The binder covers a surface of strands and loops, edged by helices, on the bacterial FdxN element excision controlling factor protein. Hydrophobic side chains lie there among polar and charged ones. The binder is a helical minibinder of 83 residues.

Target sequence: MDTSATYRNIIKQILLKYAQLRPSHGEIRLDVVFDEIRDRYALMQVGWDQGRRIRGNLIYITMQNEKIYIEYDGIEQGITKELILAGIPEQQIILAFLPEPLPALT

Starting binder sequence: MSELKRKIAAAVKAGSIEELRELAEEYRKESGNAGDFLEFAVEFLEEAKKEGKKVTLEDVIEKARNSDNSVAIFANYLLFFDQ

Structure prediction before any mutation:
Amino acid sequence: MDTSATYRNIIKQILLKYAQLRPSHGEIRLDVVFDEIRDRYALMQVGWDQGRRIRGNLIYITMQNEKIYIEYDGIEQGITKELILAGIPEQQIILAFLPEPLPALT
Amino acid sequence: MSELKRKIAAAVKAGSIEELRELAEEYRKESGNAGDFLEFAVEFLEEAKKEGKKVTLEDVIEKARNSDNSVAIFANYLLFFDQ
């Protein structure tokens, strides 16, 4: 399995873990959206609570040239540490939601 | 209940704006929504203290859920998925 395939599997497994969480109440879920062709990976909150619409992107990760861009990270402890523990080198992870470091395109 | 949720609840119960600010600095680097929520919580607690009100984490979350941004997204995460 090449490096990109390994990273892709790590990202998917971590996001699938979060998607298994059950809400304390309401008709709400965490849902994954994977585009493995373009390497776009998202975790979404979606549903209803007593007439209130719940919607939002919790995590959005992209990959290009074996670099992992954390475009949005809205979970409690952040996803970067989990990615590193699963085997992605820290230097390959770009916190694109911060002013610095910026994606290599800048 | 996550460690962060417990820490926020304890800081709010103690009325400790300093603890909330320290958490905000810590979590901004790891989770943008957590940092935004914590800054919201600082402002909420500051206002509550000016009015002599005691508040709970549940009060902060309910107010935060009415925002249109990352604060609301994180508040809903805490409410529904962080037990």

All structures and binding differences here come from computed predictions, not from measurement. Each design is made from, and compared with, the best so far, called the incumbent.

Design 1 changes S to A at position 2, where the binder's loop serine rests against target E76. The swap is predicted to leave a weaker binder, so the starting sequence remains the incumbent. The variant cannot be placed reliably, but a hydroxyl may suit the neighbouring carboxylate better than a methyl group does.

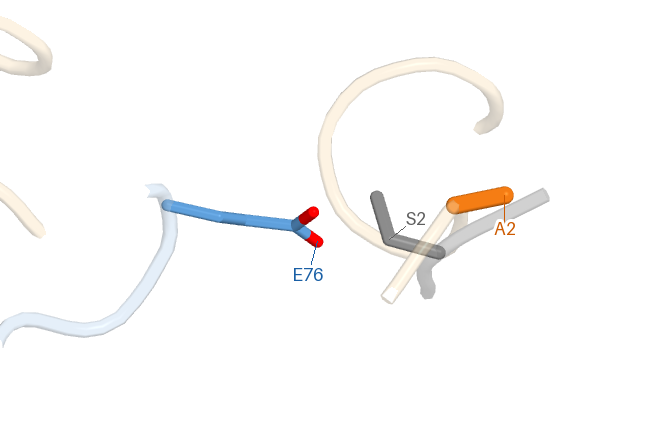
S to A at position 2 beside target E76, with the old side chain gray, the new one orange and the target blue. Only one of the repeated predictions is pictured each time, with dashes for its possible hydrogen bonds; the text goes by what most predictions agree on, which may be fewer bonds.

Design 2 changes F to H at position 81. This loop phenylalanine lies against target L21, R22, P23, I28, R29 and L30. The modelled complex binds far less tightly than the incumbent, and F81 stays. The new geometry is uncertain, though a smaller, polar ring is probably a poor match for this largely hydrophobic patch.

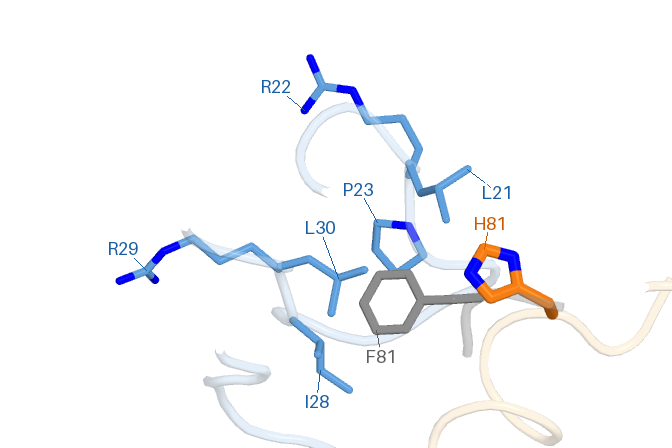
F to H at position 81, laid onto the earlier design's pose, with target L21, P23, I28 and L30.

Design 3 changes K to L at position 29 in helix 2 and A to S at position 34 in helix 3. The lysine grazes target L95, F97 and L98, and the alanine grazes target E76. In simulations, the variant is predicted to bind about as favorably as the incumbent, which is retained. Binder L29 settles against target L98 while S34 stays peripheral, and contacts gained and lost nearby may cancel.

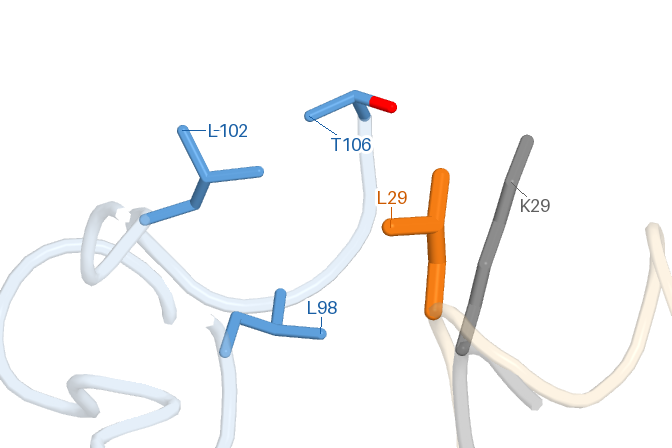
K to L at position 29, with target L98, L102 and T106.

Design 4 changes E to D at position 62 in helix 4 and F to W at position 80 in helix 5. The glutamate forms a salt bridge with target R52; the phenylalanine contacts target H25, I28, D49 and I54 and shares a backbone hydrogen bond with S24. Predicted binding trails that of the incumbent, and neither change is kept. No dependable structure emerges, and the shorter acid, the larger ring or both could be responsible.

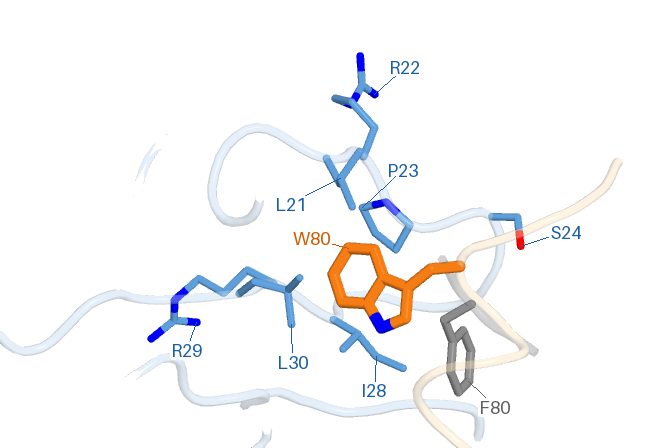
F to W at position 80, with target P23, S24 and I28 among its neighbours.

Design 5 changes E to K at position 30 in helix 2, where the glutamate only brushes target D73, Q77, G78, K81 and F97. With lysine, the predicted affinity rises, and this design becomes the incumbent. Binder K30 itself still makes little contact. Elsewhere, binder S2, Y27 and N33 gain hydrogen bonds to target E76, Q77 and D73, respectively, while N33 leaves target Y72. A positive charge plausibly sits better near this acidic stretch of the target.

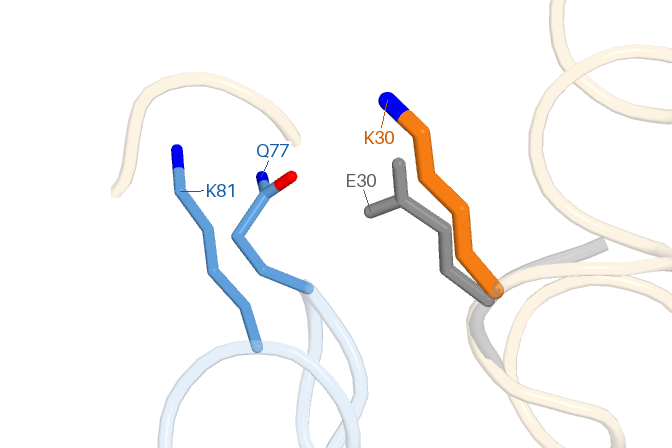
E to K at position 30, with target Q77 and K81.

Design 6 changes Y to M at position 77 in helix 5, where the tyrosine leans on target L58 and I75. Swapping in methionine is expected to give a stronger binder, and the change is carried forward with K30. The methionine meets target L30 and L58, and binder N76 and Q83 gain hydrogen bonds to target Q45 and the E76 backbone, respectively. A flexible, nonpolar chain may fit the two leucines better than a rigid phenol does.

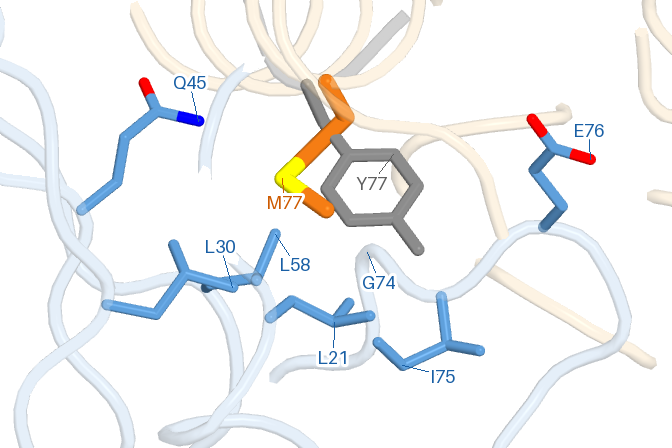
Y to M at position 77, with target L30, Q45, L58 and I75.

Design 7 changes F to W at position 81, where the incumbent's ring touches target L21, R22, P23, I28 and L30. The computed complex binds less tightly, and the change is dropped. Tryptophan keeps those neighbours, adds target R29 and hydrogen-bonds to target Q45. However, binder N76 loses its own bond to Q45 and binder M77 leaves target L30, suggesting that the larger ring disturbs the fit around it.

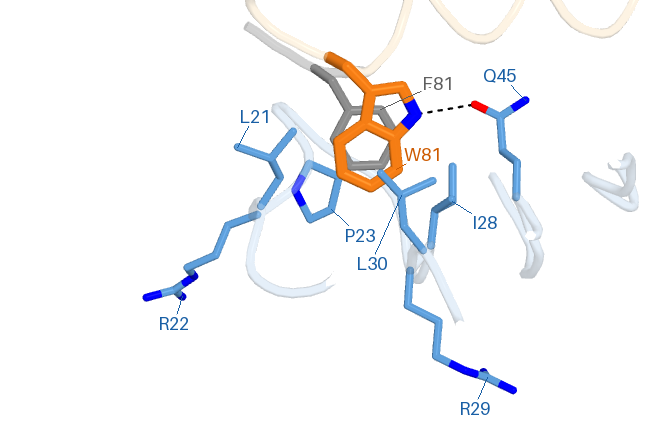
F to W at position 81, with target L21, P23, I28, L30 and Q45.

Design 8 changes R to W at position 65 in helix 4. The arginine forms a salt bridge with target D49 and lies against target R52 despite their like charges. In simulations, the modelled variant binds far less favorably than the incumbent, so R65 stays. Tryptophan still touches R52, but the bridge to D49 disappears, as does that between binder E62 and target R52. Losing both charge pairs probably outweighs the new contacts at target Y72.

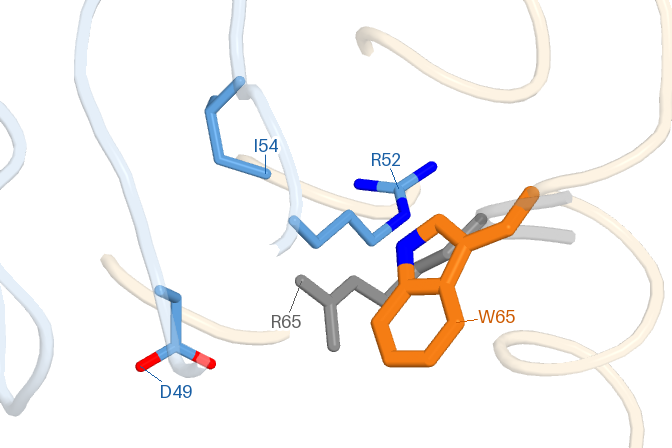
R to W at position 65, with target D49, R52 and I54.

Design 9 changes L to F at position 4 in helix 1, where the leucine abuts target E76. Computed binding falls far behind that of the incumbent, which stands. Phenylalanine still reaches E76, while binder Y27, K29 and N33 lose packing contacts and N33 engages target Y72. The ring may shift the neighbouring helices, although the contacts do not explain so large a loss.

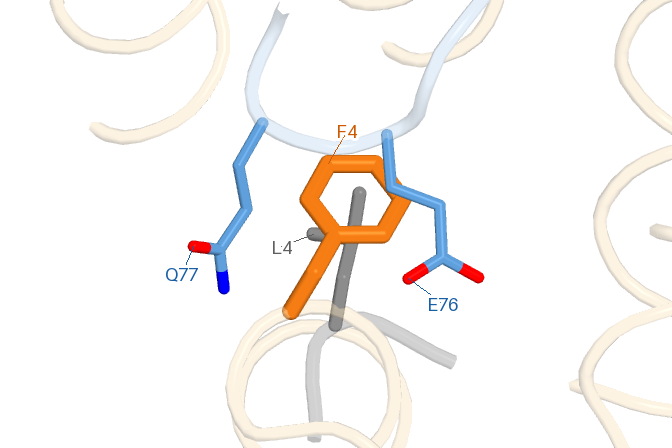
L to F at position 4, with target E76 and Q77.

Design 10 changes N to Y at position 76 in helix 5, where the asparagine hydrogen-bonds to target Q45 and touches I54. With tyrosine, the modelled affinity falls sharply, and N76 is retained. The ring reaches target I28, Q45, D49 and I54 and hydrogen-bonds to D49, but target R52 loses its salt bridge with binder E62 and its packing with binder R65. The added bulk seems to win contacts at its neighbours' expense.

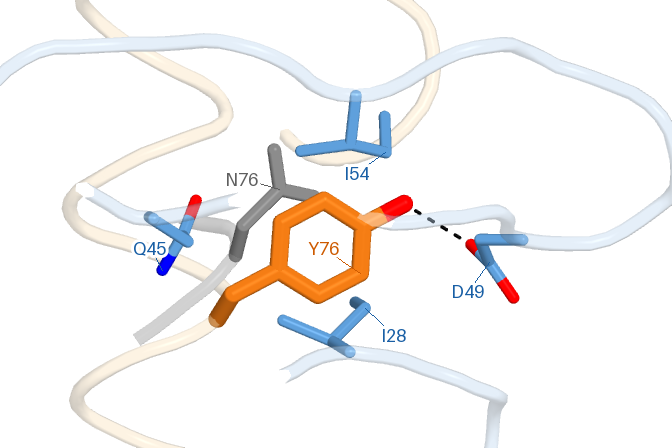
N to Y at position 76, with target I28, Q45, D49 and I54.

Design 11 changes N to Y at position 66 in helix 4, where the asparagine only just reaches target R52. The swap is predicted to leave a roughly equal binder, and the incumbent holds. Tyrosine lies more fully against R52, but contact with that flexible side chain apparently adds little.

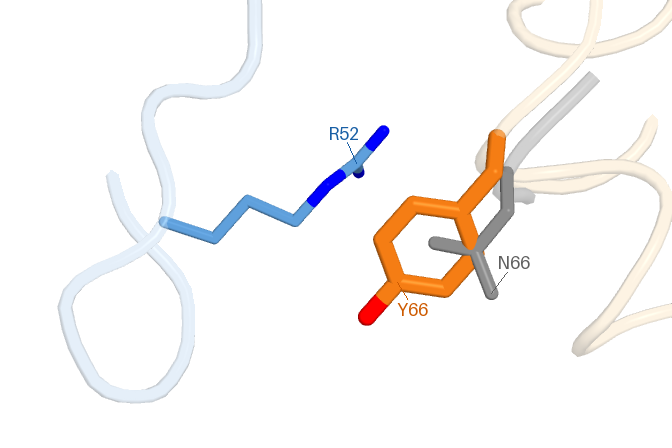
N to Y at position 66, with target R52.

Design 12 changes F to H at position 74 and F to L at position 80, both in helix 5. Binder F74 covers target G74 and E76, while F80 contacts target H25, I28 and D49 and bonds through its backbone to S24. The modelled complex binds far less tightly than the incumbent, and both phenylalanines stay. Its arrangement is unresolved; reduced nonpolar surface is a plausible cause, but the two changes cannot be separated.

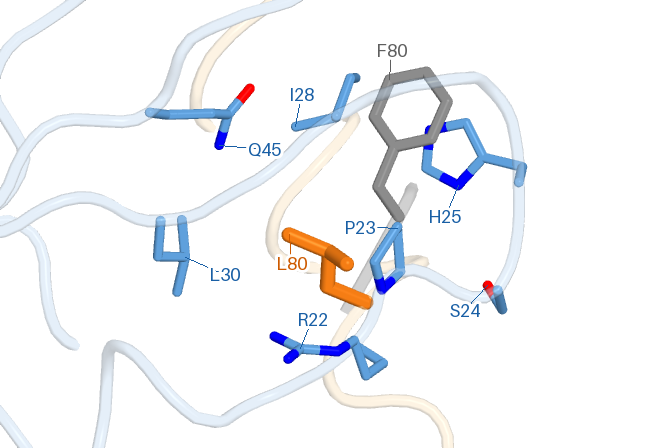
F to L at position 80, with target S24, H25, I28 and Q45.

Design 13 changes F to S at position 81, the loop residue lying across target L21, R22, P23, I28 and L30. From simulations, the variant is expected to bind far less favorably than the incumbent, and it is set aside. No trustworthy placement is obtained. Serine is presumably too small and polar to cover this patch, in line with the histidine result.

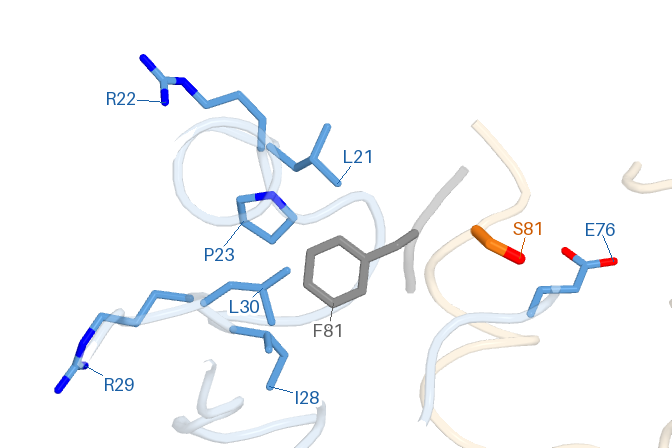
F to S at position 81, with target L21, R22, P23, I28 and L30.

Design 14 changes N to E at position 76, replacing the amide that bonds to target Q45 and touches I54. Predicted binding trails that of the incumbent by a wide margin, and the change is discarded. Glutamate keeps the I54 contact without the hydrogen bond, and its charge may be unwelcome near target D49. Together with the tyrosine result, this suggests a site suited to a compact, neutral side chain.

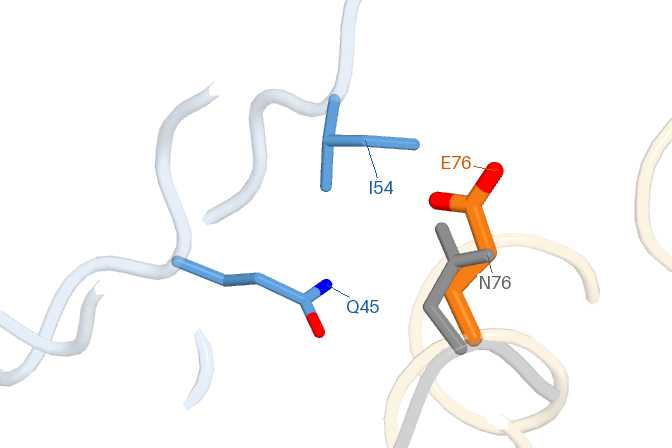
N to E at position 76, with target Q45 and I54.

Design 15 changes N to D at position 33 in helix 3 and I to N at position 73 in helix 5. Binder N33 touches target D73 and G74, with a backbone hydrogen bond to the former; binder I73 touches target G56 and L58 and bonds through its backbone to Q45. With both changes, the expected affinity drops steeply, and neither is kept. The model offers no reliable contacts. Repulsion between the new aspartate and target D73 is possible, but neither change is tested alone.

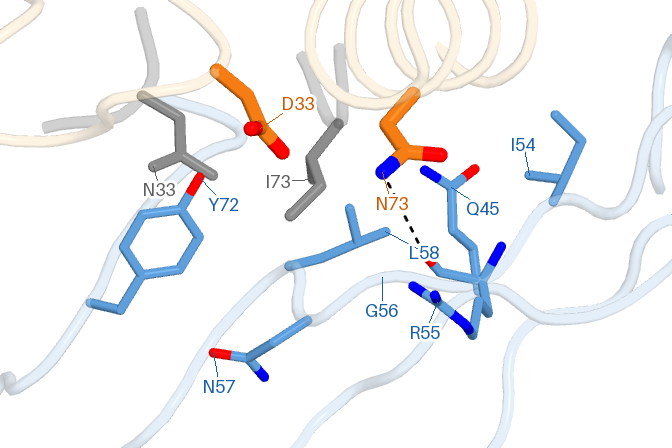
I to N at position 73 and N to D at position 33, with target Q45, G56, L58 and Y72.

Design 16 changes S to G at position 31, a loop serine that hydrogen-bonds to the backbone of target D73 and I75. Swapping in glycine is predicted to leave a much weaker binder, so S31 stays. Glycine merely skims target D73, T80, L95 and F97, and binder G32 loses its backbone bond to target D73. Removing the hydroxyl probably releases an anchor while making the loop more flexible.

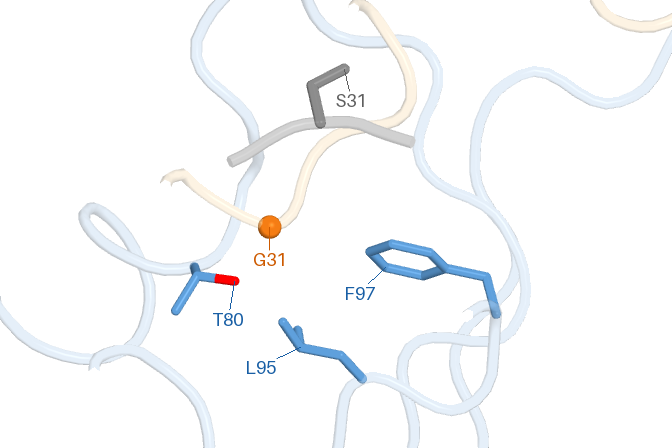
S to G at position 31, with the old binder laid onto the new pose beside target T80, L95 and F97.

Design 17 changes Q to R at position 83, the binder's C-terminal residue, which hydrogen-bonds to both the backbone and side chain of target E76. The computed complex binds less tightly than the incumbent, and Q83 remains. Arginine finds no lasting contact, and binder Y27 and F74 each lose one. The amide's hydrogen-bond geometry seems to matter more here than opposite charge.

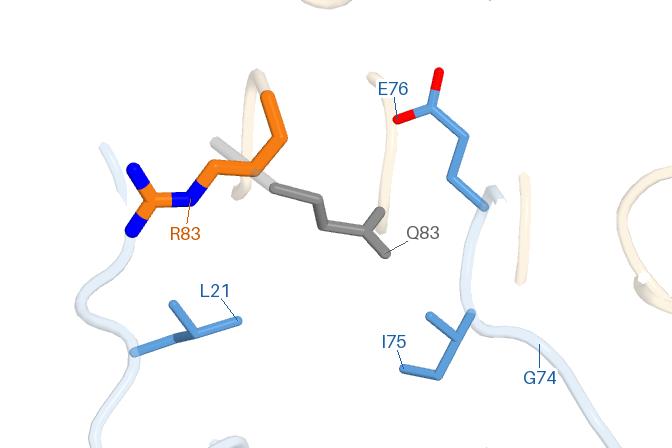
Q to R at position 83, with target L21, G74, I75 and E76.

Design 18 changes K to L at position 29 and I to D at position 73. The lysine rests on target L98; the isoleucine touches target G56 and L58 and bonds through its backbone to Q45. The variant is predicted to bind more favorably than the incumbent and replaces it. Binder L29 keeps the L98 contact. Binder D73 retains target Q45 and G56 and adds hydrogen bonds to target Y72 and the N57 backbone. Binder N66 and S70 also gain bonds to target R52 and Y72, respectively, while binder G32, R65 and N76 lose their links to target D73, D49 and Q45. The new polar network may outweigh those losses. L29 appears in the neutral design 3, which hints at a role for the aspartate, but no variant isolates either change.

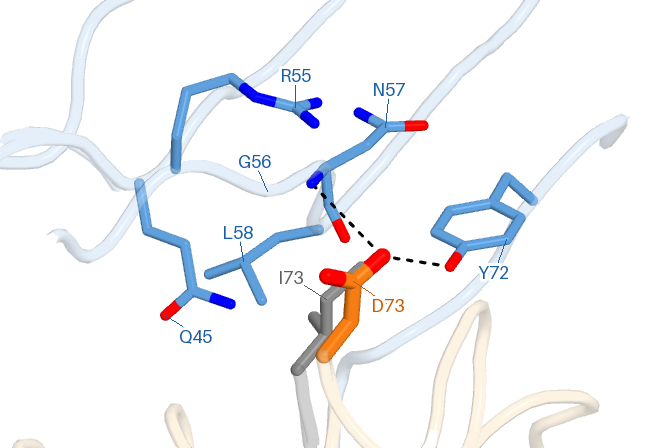
I to D at position 73, with target Q45, G56, N57, L58 and Y72.

Design 18 is the best overall, with a confidently modelled interface and far stronger predicted binding than the start. It carries K to L at position 29, E to K at position 30, I to D at position 73 and Y to M at position 77.

Final binder sequence: MSELKRKIAAAVKAGSIEELRELAEEYRLKSGNAGDFLEFAVEFLEEAKKEGKKVTLEDVIEKARNSDNSVADFANMLLFFDQ

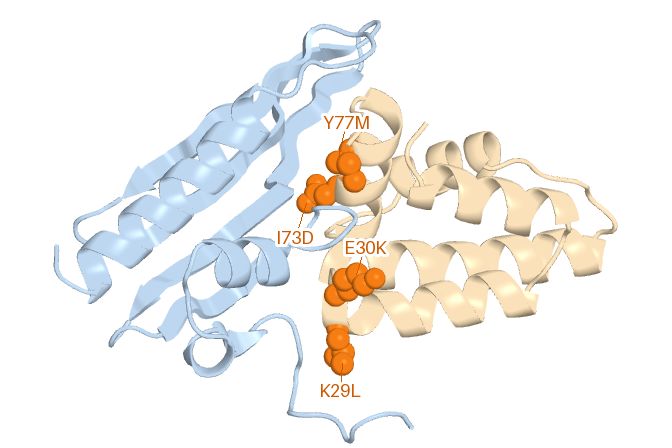
The whole final complex, with the target pale blue, the binder pale orange and side chains that differ from the start as orange spheres.

The predictions favor a binder that combines closely fitted nonpolar groups with short polar side chains that bond to the target's backbone. On the patch around target L21, I28, L30 and L58, they favor phenylalanine at binder position 81, where smaller polar residues and a larger ring all fare worse, and flexible methionine at 77. Phenylalanines at 74 and 80 also appear worth keeping, although that evidence comes from paired changes.

Along target Y72 to Q77, the favored binder residues are serine at 2 and 31, leucine at 4, glutamine at 83, and lysine rather than glutamate at 30. Aspartate at 73, facing target N57 and Y72, is favored in combination with leucine at 29. Around target D49, R52 and I54, the predictions prefer a compact, neutral asparagine at binder position 76 and arginine at 65, with binder E62 paired to target R52. They disfavor added aromatic bulk at positions 4, 65 and 76, glutamate at 76, and loss of the hydroxyl at 31. A side chain that makes more contacts can still lower predicted binding, so each change is best judged together with its effects on its neighbours.